Side-chain changes in a minibinder against a Xanthomonas Rap1a-domain protein

The target is a Rap1a immunity protein domain-containing protein from Xanthomonas, or possibly one domain of it.

Target sequence: MTSHRTWLALPLLAALSSNSAARPPAGPWDLNGHQLLEAPLDGSLAADLGPQQPQELRVMVSSRTAAAYMLGIAAGSEGARWCRPAGQSGPPNVQALVADLVALPDARLDERASDLVVQALAKRYPCKSAPRRASR

The site is almost entirely helical. It offers nonpolar surface at L37, P40, L41, M60, A67, V94, V98, A99 and V102, alongside charged E38, E56 and R64, polar S63 and Q95, and the loop residue N93. The binder is an 83-residue miniprotein.

Starting sequence: MKVEIVKKEDGSARIYINGEPVAYVYKKEDDTKFKQFDPEPDEEGRLTYPVLVRKNGKRVVLTFPDDSSSEEVEKVLKEVLGL

All structures here, and all verdicts on binding, are computed rather than measured. Mutations are always in the binder, and each trial is compared with the working design, the best one so far. The starting design has no reliable placement on the target.

Trial 1, D38Q/R54L: probably a worse binder, by prediction. A loop loses a negative charge and the second strand loses a positive one. Neither design docks convincingly, so the contacts cannot tell us which change matters.

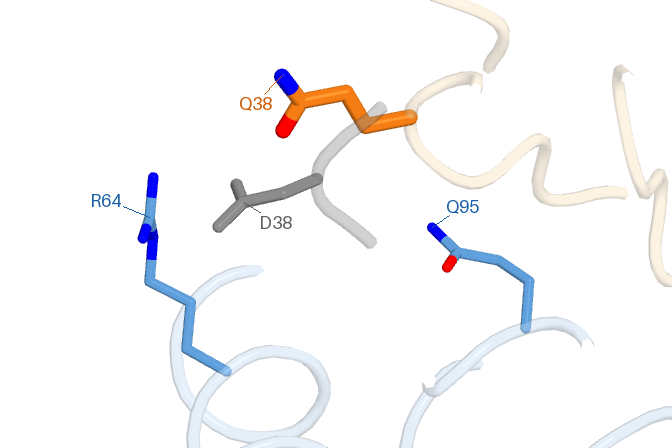
D38Q near target R64 and Q95, with the old side chain in gray, the new one in orange and target residues in blue. Each close-up shows one of several predicted models, with close polar atoms joined by dashes; the text follows the consensus of the predictions, so the two can differ.

In trial 2, the likely effect of K8Y/Y24F is that predicted binding gets neither stronger nor weaker. One loop exchanges a lysine for an aromatic ring, and another loses a tyrosine hydroxyl. The binding mode remains unresolved, and neither mutation is kept.

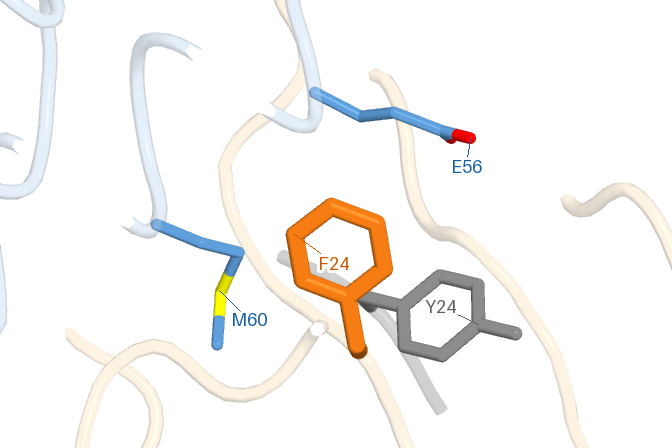
Y24F with target E56 and M60, the old binder superposed on the new pose.

What is modeled in trial 3 is R59D, and it appears to impair binding. This lone mutation shortens a side chain on the third strand and reverses its charge. Arginine is preferred here, though without a trustworthy complex we cannot yet say why.

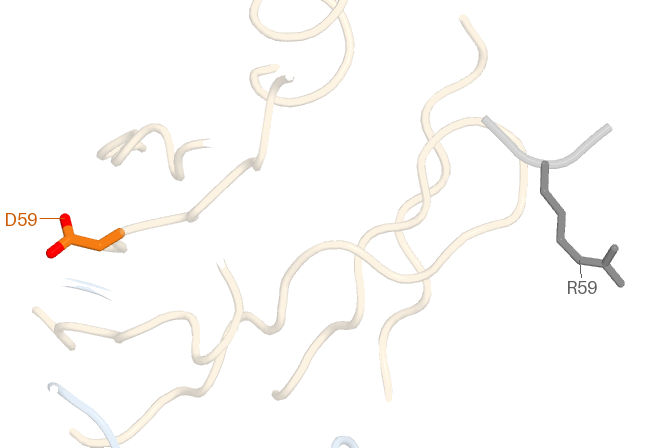
R59D, the old binder superposed on the new pose, with no target residue near enough to draw.

In trial 4, the D38E/Y49N variant has a weaker predicted hold on the target. The loop acid grows by a methylene, while an aromatic residue on the second strand becomes a small amide. Asparagine generally suits strands poorly, which might contribute, but there are no dependable contacts to consult.

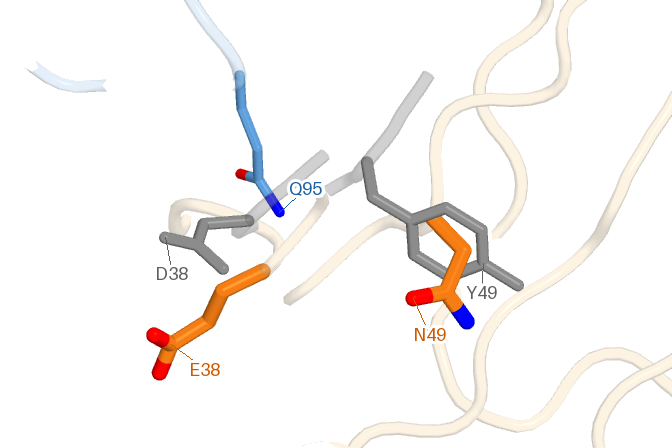
D38E and Y49N with target Q95, the old binder superposed on the new pose.

By the model's reckoning, the R14H/E40I variant of trial 5 is about as good a binder as the working design. A loop arginine becomes a mostly neutral histidine, and a glutamate on the first strand turns hydrophobic. Docking is still uncertain, and the starting sequence stays.

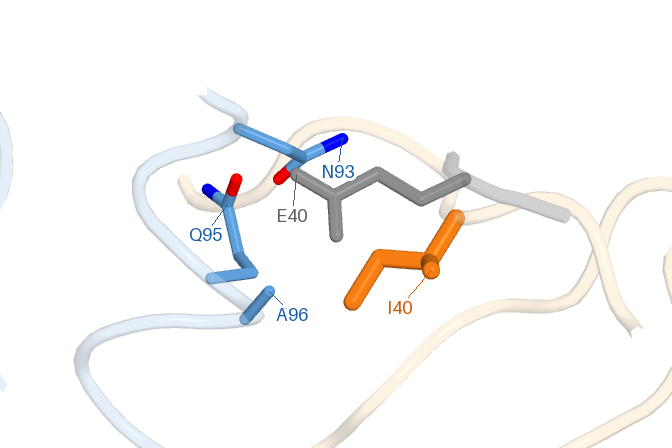
E40I with target N93, Q95 and A96, the old binder superposed on the new pose.

If you make V51I, as in trial 6, predicted binding goes up. The binder now takes a well-defined position, yet I51, on the second strand, makes no consistent contact with the target. The effect is presumably indirect, perhaps through the extra carbon improving the binder's own packing. This becomes the working design.

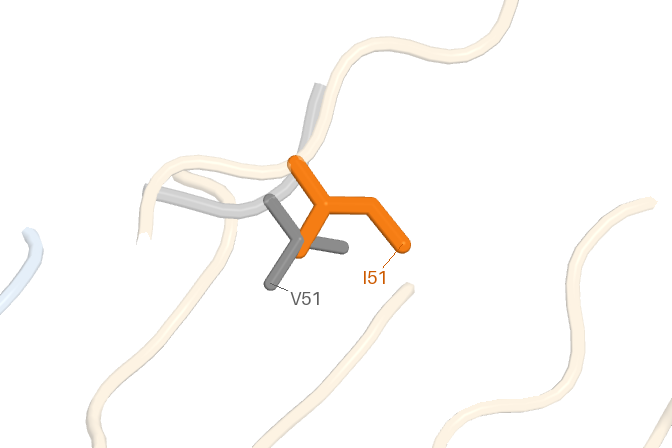
V51I, with no target residue near enough to draw.

Trial 7, K35S: probably a neutral change, by prediction. The loop lysine only grazes target S63 and Q95, whereas the shorter serine rests against target P40. Binder Y24 also comes to lie on target V59. These new contacts bring no clear advantage, and the mutation is set aside.

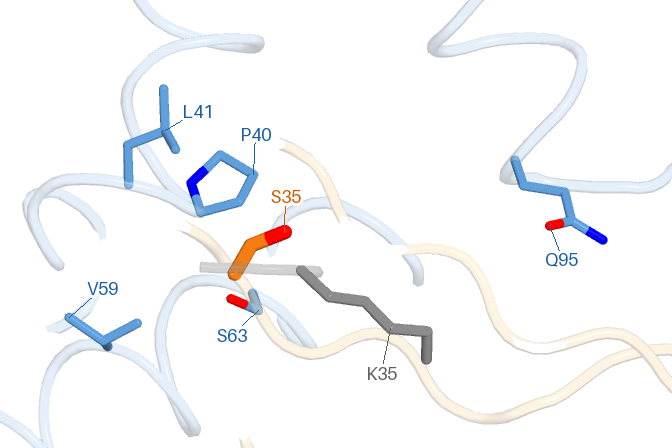
K35S with target P40, L41, V59, S63 and Q95.

In trial 8, the expected effect of V53S is that binding gets much weaker. This valine on the second strand merely brushes target L41, yet with serine the binder loses its defined placement. So slight a contact hardly explains that. More plausibly, the branched, nonpolar side chain supports the fold in a way serine cannot.

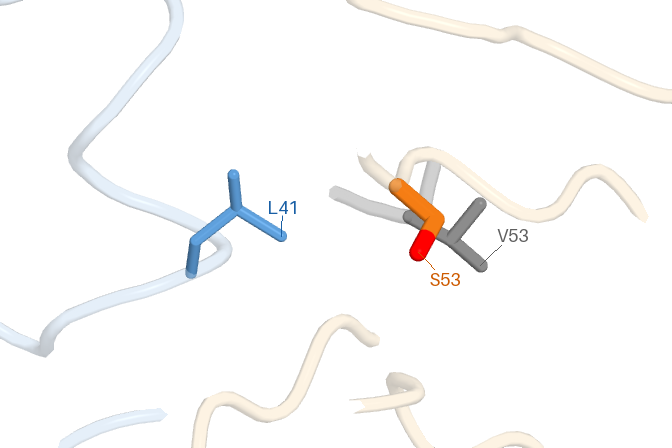
V53S beside target L41.

Trial 9 models K35T, which appears to leave binding unaffected. The lysine's glancing contacts with target S63 and Q95 reduce to a light touch on S63, and binder R54 gains packing against target L41. As with serine, removing the charge seems to matter little. The working design still carries only V51I.

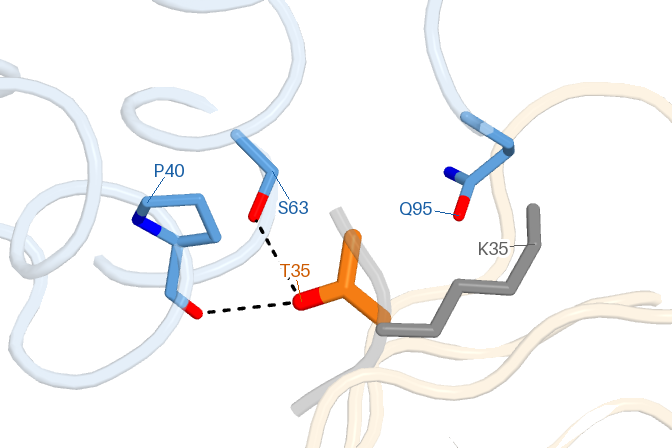
K35T with target P40, S63 and Q95.

In trial 10, the D38N/R54Y variant has a far weaker computed hold. Binder D38 has no persistent target partner in the working design, but binder R54 forms a salt bridge with target E38. Tyrosine cannot supply that charge, and the variant no longer docks reliably. Losing the arginine would also fit trial 1, although both trials alter binder position 38 too.

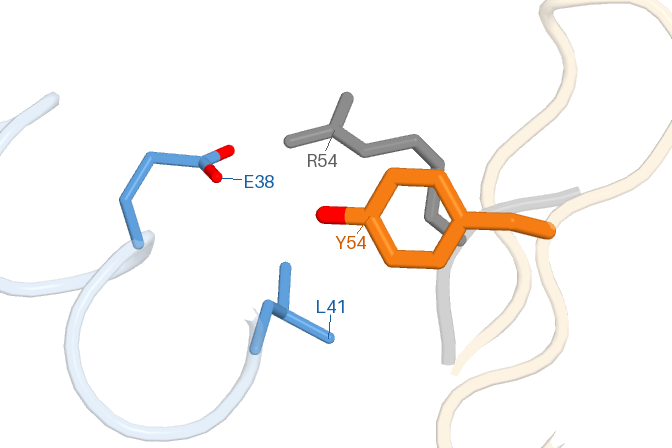
R54Y with target E38 and L41, the variant superposed on the earlier design's pose.

The model reckons R59P/V61A, trial 11, a weaker binder than the working design. Both positions lie on the third strand. Binder R59 hydrogen-bonds to target H34, pairs with E38 and lies against L37, L41 and V102, while binder V61 rests on target A99 and V102. The variant has no settled pose. Proline removes the charge and can disrupt a strand, and a need for arginine opposite target E38 would also account for R59D.

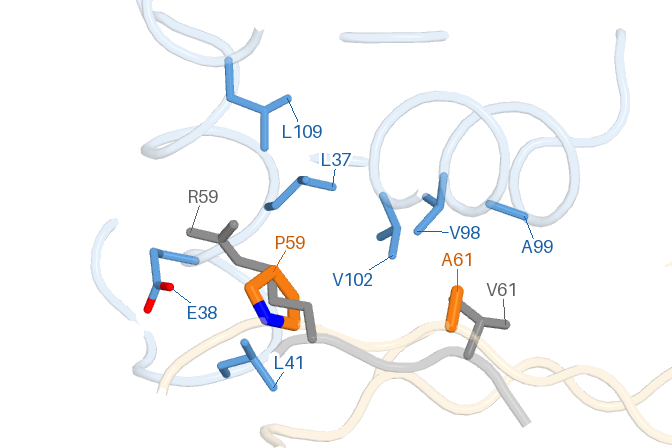
R59P and V61A with target L37, E38, L41, V98, A99, V102 and L109.

Make F34A/V61A, as in trial 12, and predicted binding goes up. The loop phenylalanine only skims target P40, L41 and V59, and alanine keeps the light touch on L41. Binder A61 still meets target A99 and V102. Elsewhere, binder E40 gains a hydrogen bond to the backbone of target Q95, and binder L52 and R54 settle against target V98 and L41, respectively. Removing an underused ring may let the binder seat better, though neither mutation is tested alone. The result also points toward proline as the trouble in trial 11. Both mutations join V51I in the working design.

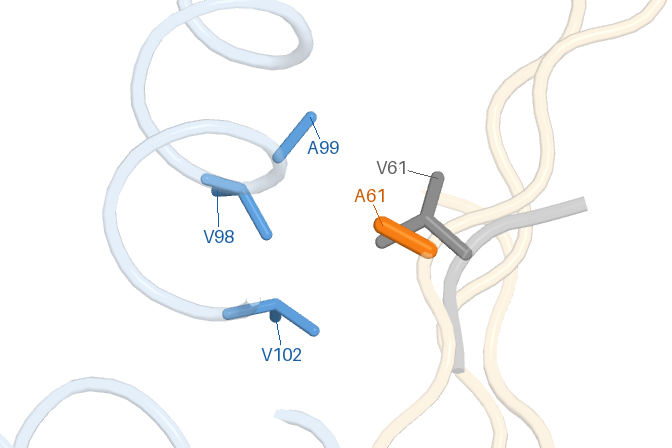
V61A with target V98, A99 and V102.

Trial 13, D38E/E43L: probably a worse binder, as computed. Binder D38 now forms a salt bridge with target R64, and glutamate preserves it. Binder E43, also in a loop, has marginal contacts with target Q88 and Y125 that leucine gives up. These small differences do not readily explain the loss, and the pair is dropped.

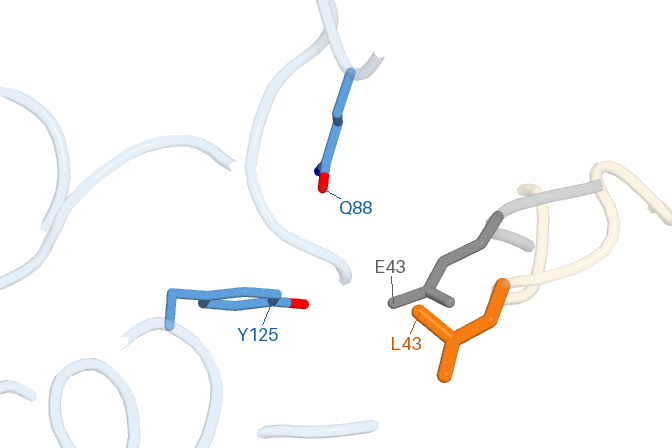
E43L with target Q88 and Y125.

In trial 14, the predicted effect of F37I/E40V is that binding gets much weaker. Binder F37 reaches from its loop onto a nonpolar patch of target P40, A67, V94 and V98. Binder E40 lies along target N93, V94 and Q95, hydrogen-bonding to the backbone of V94 and Q95. Isoleucine lacks the ring's breadth, a valine side chain cannot make those bonds, and the variant has no convincing placement. Either loss could be responsible. Replacing E40 was tolerated in trial 5, but that design had no defined interface to lose.

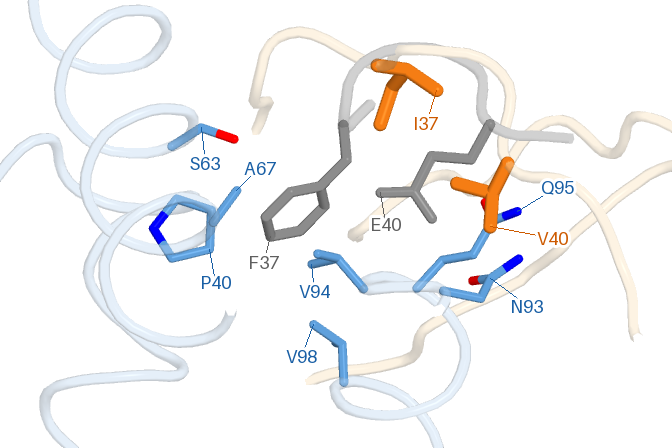
E40V and F37I with target P40, S63, A67, N93, V94, Q95 and V98, the variant superposed on the earlier design's pose.

What is modeled in trial 15 is K35S/A61F, and it appears to enhance binding greatly. Serine sits against target P40, as the lysine does in the working design. Phenylalanine keeps alanine's contacts with target A99 and V102 and extends along the helix to Q95 and V98. Binder Q36 gains packing on target M60, and binder T48 gains packing and a backbone hydrogen bond with target Q95. In exchange, binder Y24, L52 and R59 lose contact with target Q55, V98 and V102, respectively. The ring's wider coverage is a plausible cause, since K35S alone was neutral, albeit in an earlier background. Both mutations are carried forward.

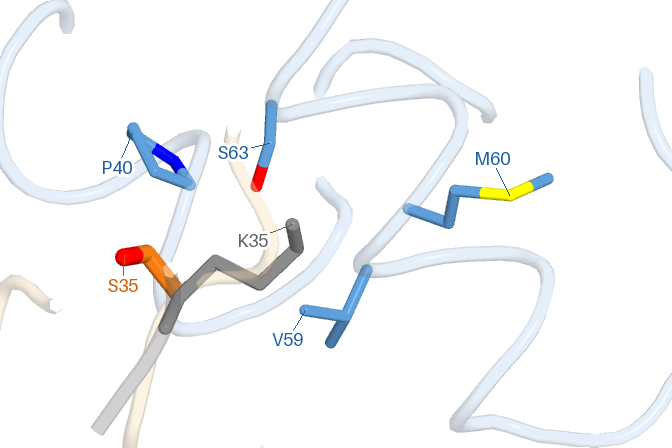
K35S with target P40, V59, M60 and S63.

In trial 16, the Y26K/F37N variant has a weaker modeled hold. The loop residue Y26 only just reaches target Q55, and lysine finds no lasting partner. Asparagine at binder position 37 trades the ring's packing on target P40, S63 and A67 for a hydrogen bond to the S63 backbone. Together with trial 14, this suggests that the patch prefers a broad nonpolar face. Neither mutation is kept.

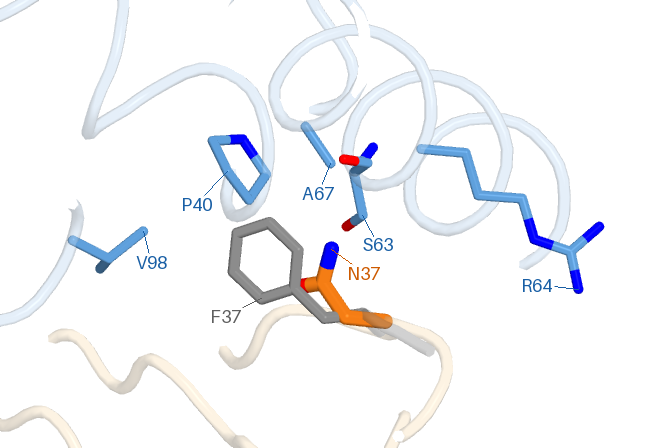
F37N with target P40, S63, R64, A67 and V98.

The best design overall is that of trial 15, which differs from the start by F34A/K35S/V51I/V61F. It is predicted to bind far better than the starting design, with a confidently modeled interface.

Final sequence: MKVEIVKKEDGSARIYINGEPVAYVYKKEDDTKASQFDPEPDEEGRLTYPILVRKNGKRVFLTFPDDSSSEEVEKVLKEVLGL

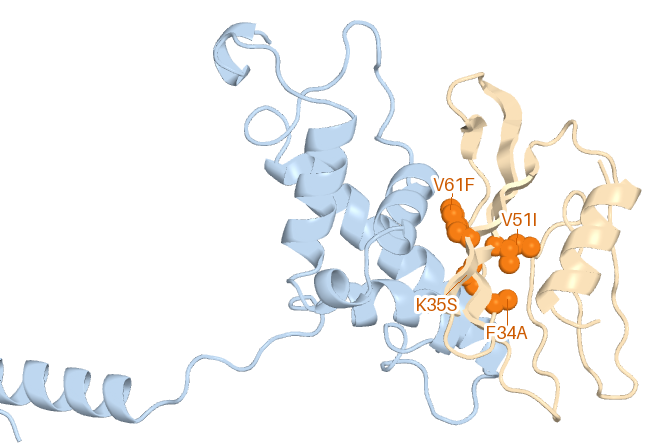
The whole final complex, with the target in pale blue, the binder in pale orange and side chains that differ from the start as orange spheres.

The predictions favor a binder that covers this target's nonpolar helical surfaces with aromatic rings: F37 against target P40, S63 and A67, and F61 against target Q95, V98, A99 and V102. Around these they favor complementary polar groups, with binder arginines 54 and 59 facing target E38, aspartate 38 facing target R64, and glutamate 40 reaching the backbone of target V94 and Q95. Binder R14 also pairs with target E56 in the final model. Most of these preferences rest on paired mutations, so the individual contributions are inferred.

In supporting positions on the binder, the predictions favor isoleucine at 51 and valine at 53, and they accommodate small residues at 34 and 35. They argue against putting serine at 53, removing the positive charges opposite target E38, replacing the aspartate at 38, or exchanging the ring at 37 for a smaller side chain, even one that offers a hydrogen bond.